# Mutating a nanobody against the JetD C-terminal domain

The target is a Wadjet protein JetD C-terminal domain-containing protein from Corynebacterium.

Target sequence: MPPSHRWLASKVVLYWEDLDSYGLYILDTVRKYLPHTRSVLMDIDTARDHDALAVEEPNPSRFTPARLTSGEADALDYLRSHSAGGCLRIEQERIVFDYAVERLRGV

Starting nanobody, numbered sequentially along the chain: QVQLVESGGGLVQPGGRLRLSCAASGFTFRQSFMQWYRQSPGTERELVAAIVVILGLPDYGDSVKGRFTISRDNAKTTVYLEMNSLKPEDTATYYCSAVYRSNPYWGRGTQVTVSS

Predicted starting complex, target first:
């Protein structure tokens, strides 16, 4: 797998994790090798629409993003700026099903 | 319970090499993001390396790129850190970390000392 990641670089990969610093760090890392990876519900619109569900992320990552979309990077900035020195988390399982279906239909 | 047990630290001369191991248990290893951090007295923890376990995809801190290699063994649920061309600045306690279901877990650490 490692030296032959080129064959995966031509495929679209969907990625959906909790919206928090580690979820975005993993996405950033995956995109280094799989640049066509697309996140699901990990952008600034999702973060703002679910602000009431946000909790503090325990021991968040301080990584500096390099391979996030502008919407994903803005989400990270939003989550960090609304936490006292840490980062907020929005758990994917708490996102209302109808919201998720509408967003996936535009993928 | 999640357990992370680091080993392989020790005293080594500048330019030397070491291999750290982190034996993991108590969670689904393949579904984790495994990391190595290090910390010297009076400093904050610094990310050294990370690996997306299911895909085997690594990431490295700038200070160790080209010198350190992270890898994993799924059968042994173990992550390794191969450290080459060691410098006195690499002296630190090295901690294994697992991120699983969005929660980080930490080992107790292993000491690496690079000194003549």
């Amino acid at each position: 797998m490692p030296p032959s990641h080129r064959w995966l670089a031509s495929k679209v990969v969907l990625y959906w994790e909790d919206l928090d610093s580690y979820g975005l760090y993993i996405l950033d890392t995956v995109r280094k090798y799989l640049p066509h990876t697309r996140s699901v519900l990990m952008d600034i619109d999702t973060a703002r629409d679910h602000d009431a569900l946000a909790v503090e992320e325990p021991n968040p990552s301080r990584f500096t993003p390099a391979r996030l979309t502008s919407g994903e990077a803005d989400a990270l900035d939003y989550l960090r700026s609304h936490s006292a020195g840490g980062c907020l988390r929005i758990e994917q399982e708490r996102i209302v099903f109808d919201y998720a279906v509408e967003r996936l239909r535009g993928v | 319970q999640v357990q992370l047990v680091e080993s392989g630290g020790g005293l080594v001369q500048p330019g030397g090499r070491l291999r750290l191991s982190c034996a993991a248990s108590g969670f689904t290893f393949r579904q984790s993001f495994m990391q190595w951090y290090r910390q010297s007295p009076g400093t904050e923890r610094e990310l050294v390396a990370a690996i997306v376990v299911i895909l085997g995809l690594p990431d490295y801190g700038d200070s160790v790129k080209g010198r350190f290699t992270i890898s994993r063994d799924n059968a042994k649920t173990t992550v390794y850190l191969e450290m080459n061309s060691l410098k006195p600045e690499d002296t630190a306690t090295y901690y294994c970390s697992a991120v699983y279901r969005s929660n980080p877990y930490w080992g107790r650490g292993t000491q690496v000392t690079v000194s003549s």

All structures and binding effects here are computed estimates that only experiments could confirm.

## Asp59 to Tyr

The template, meaning the best design so far, is initially the starting nanobody. It has no reliable pose, so its CDR2 residue Asp59 has no assignable contacts. Should we expect Asp59 to Tyr to leave binding intact, or change it?

Change it, for the worse, the prediction says. This candidate also lacks a reliable pose, so contacts cannot explain the decline.

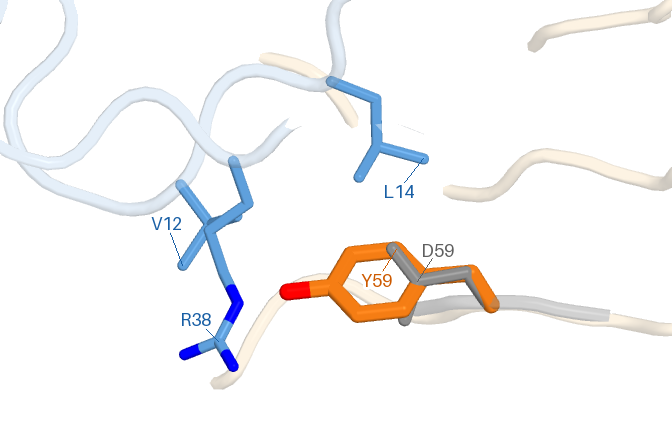
Asp59 to Tyr near target Val12, Leu14 and Arg38, with the old binder laid onto the new pose (old side chain gray, new orange, target residues blue). The close-ups each come from a single predicted structure, whose polar contacts are dashed; the discussion ignores those that don't recur across predictions.

## Leu55 to Ser

Leu55, also in CDR2, likewise has no known partner. Is the Leu55 to Ser candidate predicted to outperform the template?

No, it underperforms. Serine gives up hydrophobic surface, but with neither design confidently placed, the cause remains open.

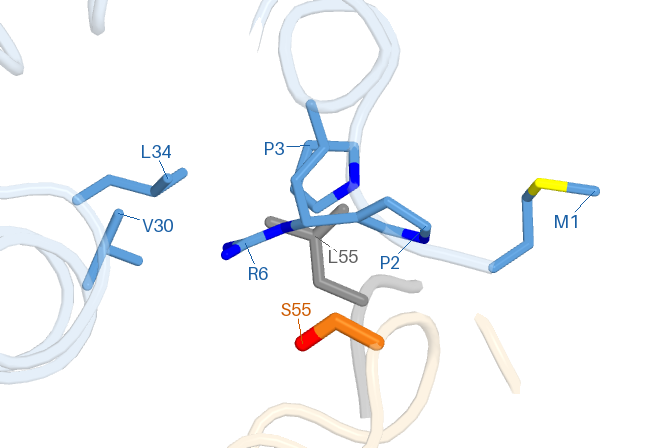
Leu55 to Ser near target Pro2, Val30 and Leu34.

## Val99 to Leu and Ser102 to Arg

Both residues lie in CDR3 of the still unplaced template. Are Val99 to Leu and Ser102 to Arg tolerated together without loss of affinity?

Yes, and predicted affinity even improves, making this the new template. A pose emerges in which Leu99 rests against target Tyr22. Arg102 forms salt bridges with target Asp18 and Glu93, lies against Glu91 and makes a backbone hydrogen bond to Arg89. The acids plausibly offset Arg89's nearby positive charge, though this candidate cannot separate the two mutations' contributions.

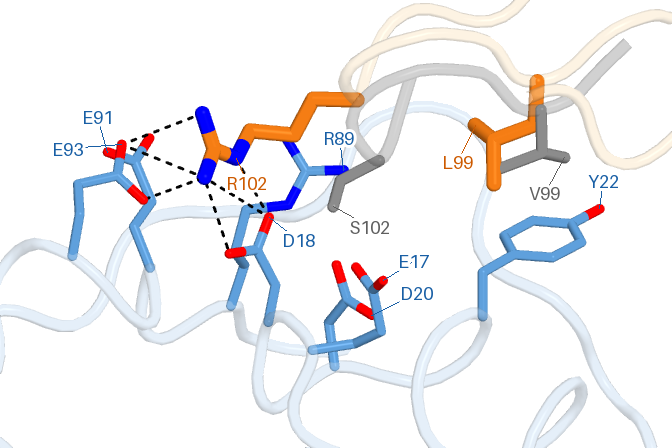
Val99 to Leu and Ser102 to Arg, with target Asp18, Tyr22, Arg89, Glu91 and Glu93.

## Pro58 to Thr

Pro58 in CDR2 leans on target Tyr33 and shares a backbone hydrogen bond with it. Is Pro58 to Thr an improvement over the template?

No, it is a large step backward in predicted binding, and the pose becomes uncertain. Proline's ring may both shape the loop and supply a snug surface for the tyrosine.

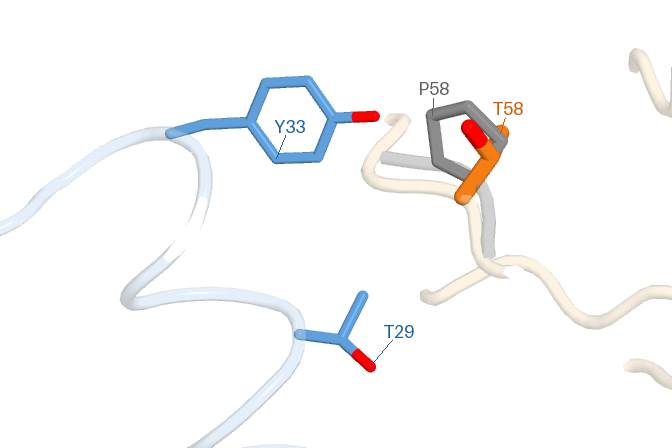
Pro58 to Thr laid onto the template's pose, near target Thr29 and Tyr33.

## Ala50 to Trp

Ala50 in CDR2 just grazes target Tyr25. Does Ala50 to Trp strengthen binding?

No, predicted binding gets much weaker, with no dependable pose. A light contact need not mean spare room, and the bulky indole probably crowds the target helix carrying Tyr25.

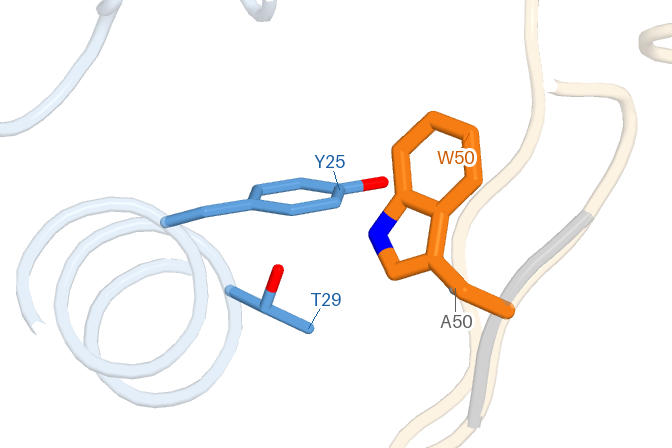
Ala50 to Trp laid onto the template's pose, near target Tyr25 and Thr29.

## Leu55 to Phe and Leu99 to Gln

Binder Leu55 touches target His5 and makes a backbone hydrogen bond to it, while Leu99 contacts target Tyr22. In which direction do Leu55 to Phe and Leu99 to Gln shift affinity?

Neither direction; predicted affinity is about unchanged, and the template keeps both leucines. Phe55 finds no lasting partner, while Gln99 still meets Tyr22. Both positions may allow some variation, although opposing effects could be cancelling.

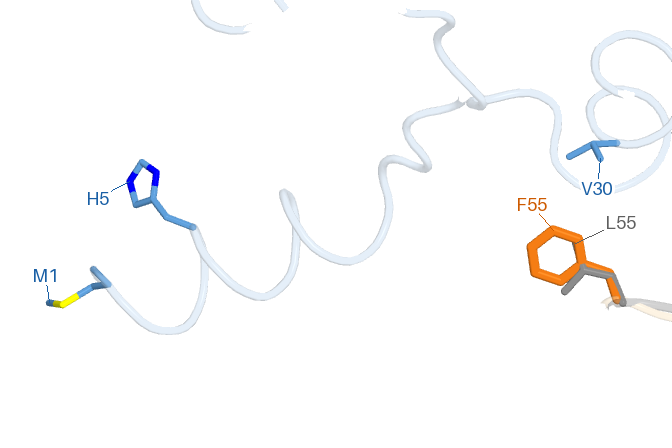
Leu55 to Phe near target Met1, His5 and Val30.

## Phe33 to Glu

Phe33 in CDR1 nestles against Tyr22, Tyr25 and Ile26 on a target helix. Should we expect Phe33 to Glu to preserve binding, or change it?

Change it, much for the worse: the prediction no longer settles on a pose. A carboxylate is costly to bury and probably replaces the ring poorly on this hydrophobic patch.

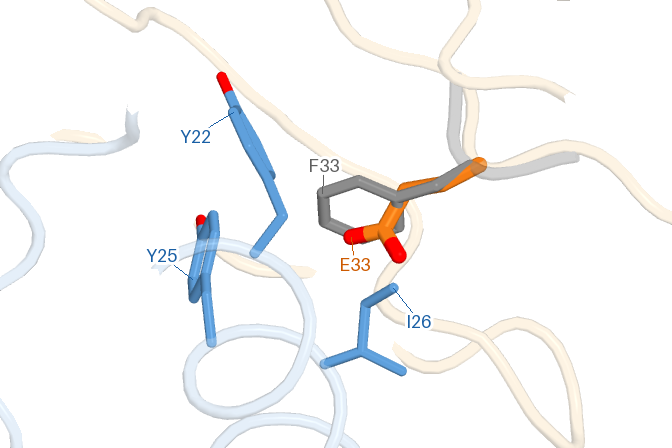
Phe33 to Glu laid onto the template's pose, near target Tyr22, Tyr25 and Ile26.

## Pro58 to Arg

The template's Pro58 meets target Tyr33 through packing and a backbone hydrogen bond. Does the Pro58 to Arg candidate outperform the template?

No, it is predicted to underperform badly and cannot be placed reliably. Arginine can stack on aromatic rings, but its flexible chain presumably cannot brace the loop as proline does.

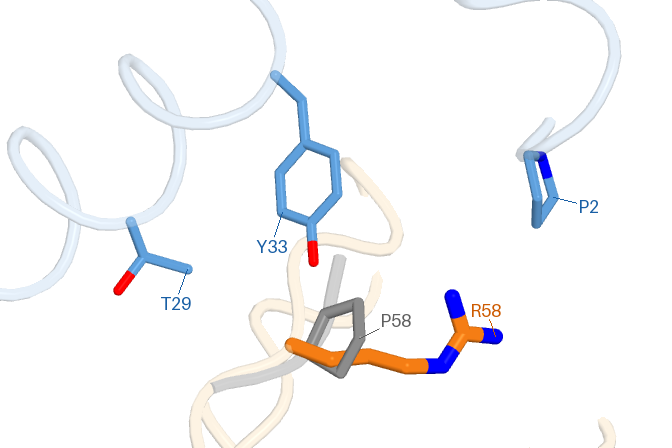
Pro58 to Arg laid onto the template's pose, near target Pro2, Thr29 and Tyr33.

## Pro58 to Gly and Leu99 to Asp

Binder Pro58 and Leu99 each contact a target tyrosine, Tyr33 and Tyr22 respectively. Are Pro58 to Gly and Leu99 to Asp tolerated without loss of affinity?

No, much predicted affinity is lost, along with any clear pose. Glycine may loosen CDR2, and aspartate puts a charge where leucine met an aromatic ring. Either or both could be responsible.

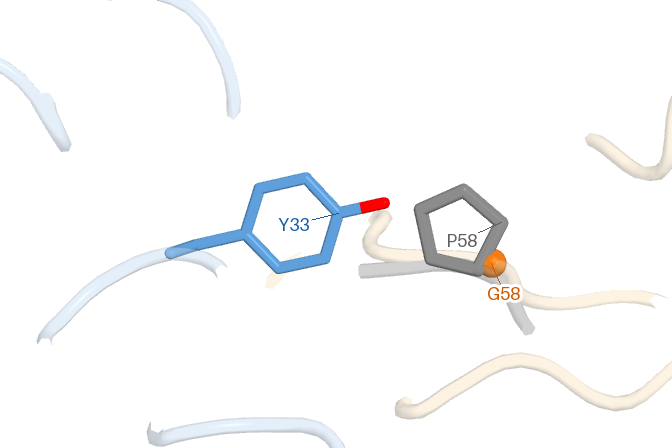
Pro58 to Gly laid onto the template's pose, beside target Tyr33.

## Asp59 to Leu

Binder Asp59 lies against target Tyr25, hydrogen bonds to it and forms a salt bridge with target Lys32. Is Asp59 to Leu an improvement for binding?

No, it is a major predicted setback, leaving no trustworthy pose. Leucine resembles aspartate in shape but can make neither polar interaction, which suggests that the carboxylate is what counts.

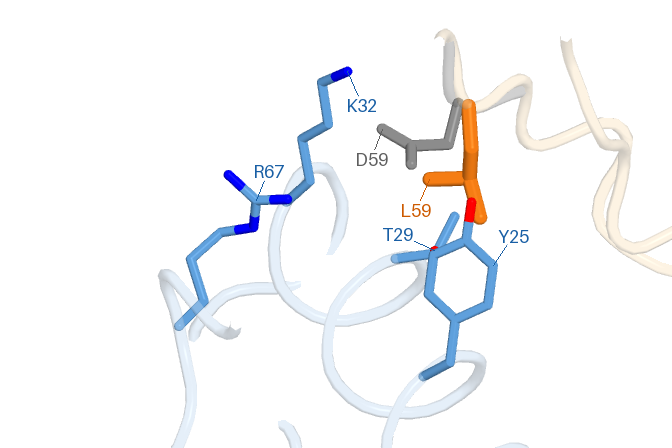
Asp59 to Leu laid onto the template's pose, near target Tyr25, Lys32 and Arg67.

## Gly56 to Asp

Gly56 in CDR2 brushes Pro2 and His5 near the target's N-terminus. Does Gly56 to Asp strengthen binding?

No, modelled binding weakens sharply and the pose is unresolved. Such faint contacts explain little, but the loop may need a backbone bend that glycine adopts most easily.

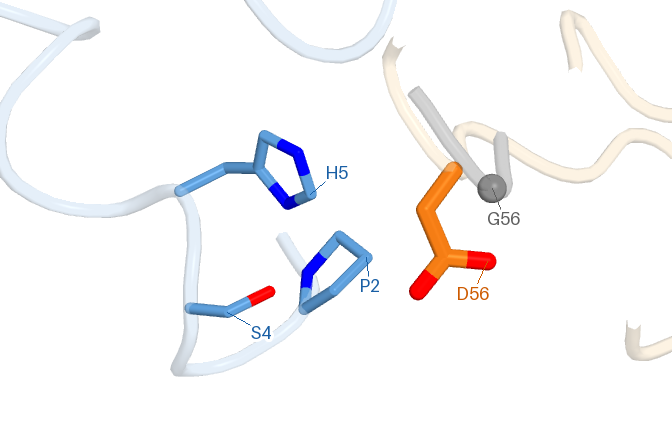
Gly56 to Asp near target Pro2, Ser4 and His5.

## Gly56 to His

The template's Gly56 makes only that glancing contact with target Pro2 and His5. Which way does Gly56 to His shift affinity?

Downward; predicted affinity drops steeply, again without a firm pose. Two chemically different replacements fare alike, pointing to backbone geometry or lack of space more than charge.

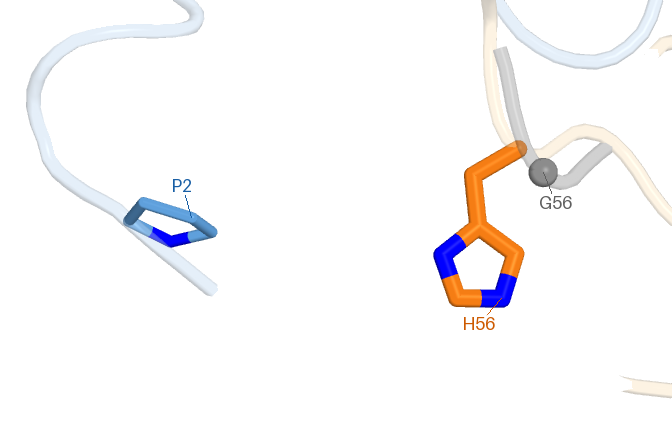
Gly56 to His near target Pro2.

## Pro104 to Leu

Pro104 in CDR3 rests on Asn59 in a target loop. Should we expect Pro104 to Leu to leave binding intact, or change it?

Change it, and much for the better in the prediction, so Leu104 joins the template. It keeps the Asn59 contact and also reaches target Tyr22. Its longer side chain plausibly extends the hydrophobic packing, and removing proline may let CDR3 settle more comfortably.

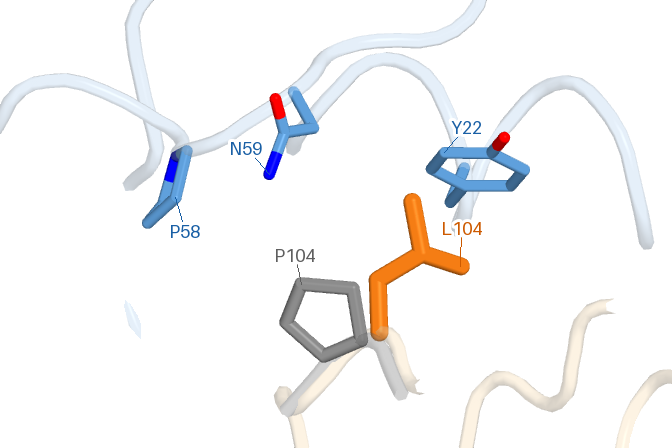
Pro104 to Leu near target Tyr22, Pro58 and Asn59.

## Phe33 to Tyr

Binder Phe33 sits against target Tyr22, Tyr25 and Ile26. Does the Phe33 to Tyr candidate outperform the template?

No, its predicted binding is far poorer, and no convincing pose remains. Only a hydroxyl is added, yet it may lack room or a hydrogen-bond partner. Together with the glutamate result, this suggests a tight, nonpolar site.

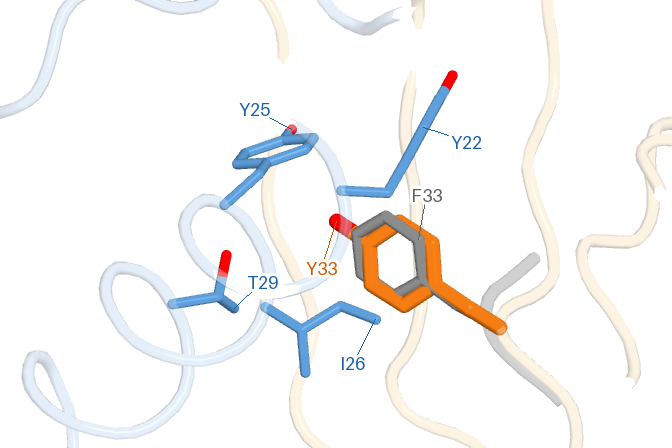
Phe33 to Tyr near target Tyr22, Tyr25, Ile26 and Thr29.

## Ile54 to Val and Asp59 to Trp

In CDR2, Ile54 has no consistent target contact, while Asp59 bonds with target Tyr25 and Lys32. Are Ile54 to Val and Asp59 to Trp tolerated without loss of affinity?

No, predicted affinity falls heavily and the pose is lost. Tryptophan is the likelier cause, since it removes the salt bridge and adds bulk, but a contribution from Val54 cannot be excluded.

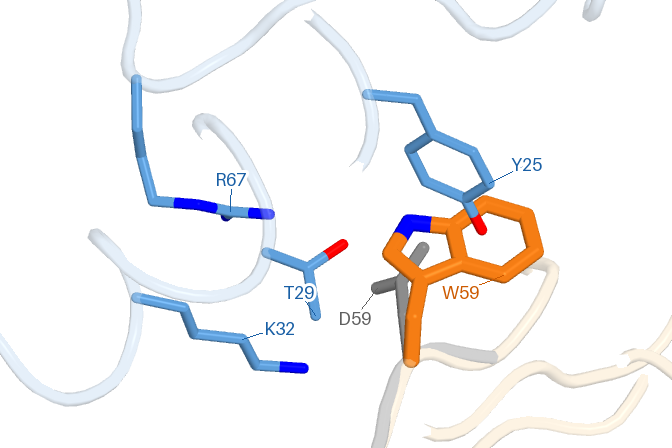
Asp59 to Trp laid onto the template's pose, near target Tyr25, Lys32 and Arg67.

## Arg102 to Ser

In the current template, Arg102 forms salt bridges with target Asp18, Glu91 and Glu93, plus a backbone hydrogen bond to Arg89, whose like charge lies close. Is reverting Arg102 to Ser an improvement?

No, it is a big step backward for predicted binding. Ser102 keeps the backbone bond and hydrogen bonds to Asp18, but the salt bridges vanish, and binder Ala50 loses its packing on target Tyr25. This single mutation shows that arginine matters in its own right, probably by pairing with the acidic cluster.

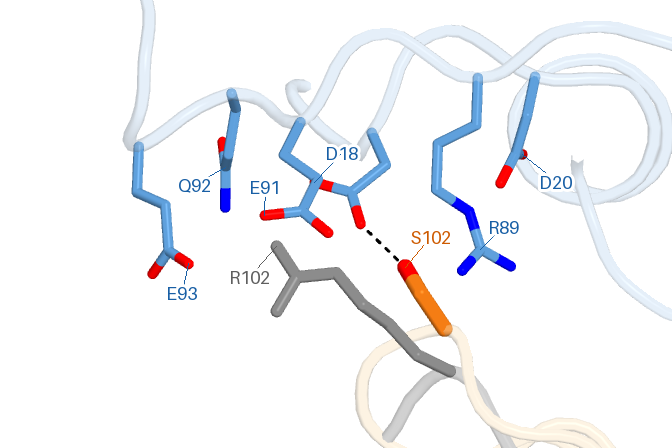
Arg102 to Ser near target Asp18, Arg89, Glu91 and Glu93.

## Leu57 to Phe

Leu57 in CDR2 contacts Val30 and Tyr33 on the target helix. Does Leu57 to Phe strengthen binding?

Yes, it strengthens predicted binding, and Phe57 enters the template. The ring keeps both contacts and adds target His5 and Leu34. Binder Leu55 also picks up packing on Val30 and regains its backbone hydrogen bond to His5. The larger side chain appears to fill this mostly hydrophobic corner better.

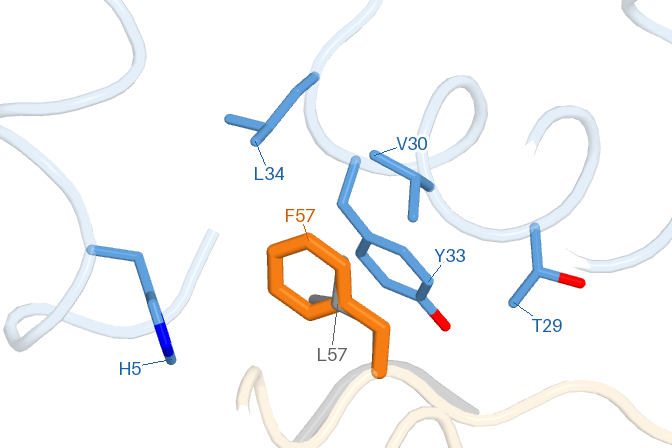
Leu57 to Phe near target His5, Val30, Tyr33 and Leu34.

## Pro58 to Leu

Now beside Phe57, binder Pro58 retains its packing and backbone hydrogen bond with target Tyr33. In which direction does Pro58 to Leu shift affinity?

Downward; predicted affinity drops, although a pose survives. Leu58 makes backbone hydrogen bonds to target Lys32 and Tyr33 but no longer packs against the tyrosine. Binder Ala50, Val52 and Leu55 also lose their packing on target Tyr25, Thr29 and Val30, respectively. This spreading loss fits the idea that proline positions the whole loop.

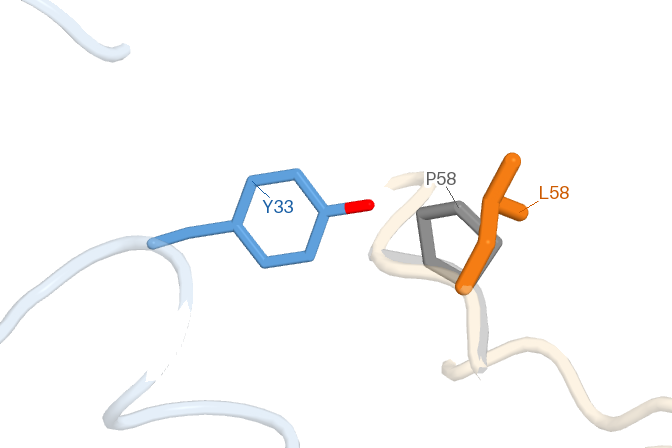
Pro58 to Leu beside target Tyr33.

## Asp59 to Thr

Binder Asp59 still links target Tyr25 and Lys32 through a hydrogen bond and a salt bridge. Should we expect Asp59 to Thr to leave binding intact, or change it?

Change it, greatly for the worse, with no secure pose predicted. Threonine can hydrogen bond but has no charge to pair with lysine. Every replacement tried here removes the negative charge, so polarity alone seems insufficient.

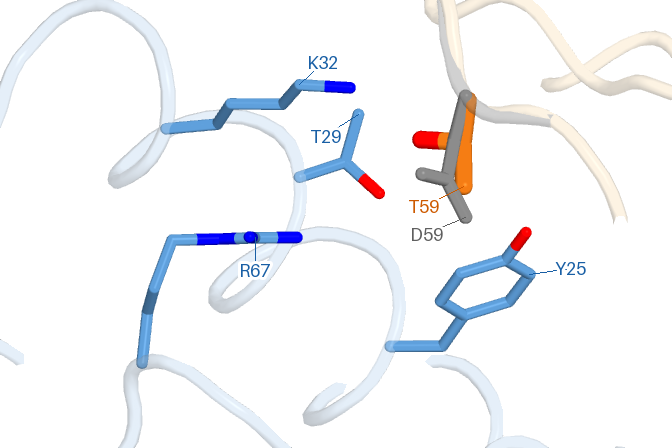
Asp59 to Thr laid onto the template's pose, near target Tyr25, Lys32 and Arg67.

## What the target wants from a binder

The best design carries Val99 to Leu, Ser102 to Arg, Pro104 to Leu and Leu57 to Phe. Its predicted binding far exceeds that of the starting nanobody, and its interface is modelled with moderate confidence.

Final sequence: QVQLVESGGGLVQPGGRLRLSCAASGFTFRQSFMQWYRQSPGTERELVAAIVVILGFPDYGDSVKGRFTISRDNAKTTVYLEMNSLKPEDTATYYCSALYRRNLYWGRGTQVTVSS

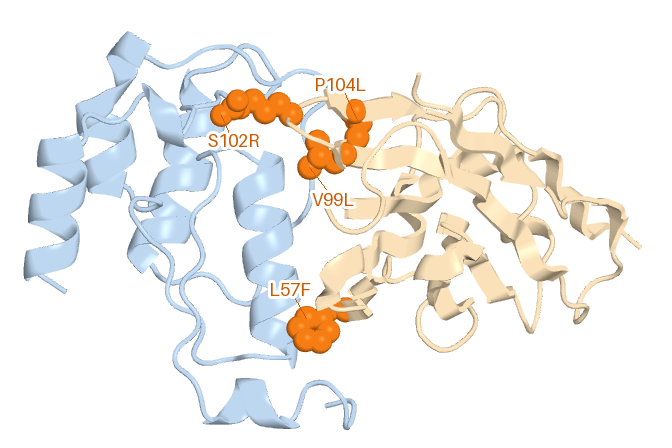
The final complex, with the target pale blue, the binder pale orange and side chains that differ from the start as orange spheres.

The predictions favor closely fitted nonpolar side chains along the target helix running through Tyr22 and Tyr33. Binder Phe33 covers Tyr22, Tyr25 and Ile26, while Phe57 fills the corner around His5, Val30, Tyr33 and Leu34. Leu99 meets Tyr22, though glutamine may also serve. Leucine is preferred to proline at binder position 104, where it contacts target Asn59 in the final model but no longer shows the Tyr22 contact.

They also favor complementary charges: binder Arg102 for target Asp18, Glu91 and Glu93, and binder Asp59 for Lys32 and the hydrogen bond to Tyr25. Untested contacts add support, with binder Gln35 and Tyr37 hydrogen bonding to target Tyr22, Leu47 lying on Tyr25 and Glu44 pairing with Arg62.

CDR2 does best with a small Ala50, Gly56 and the rigid Pro58. The changes to avoid, on these predictions, are bulk at binder position 50, a side chain at 56, replacing Pro58, polar groups at 33, and losing the charge at 59 or 102.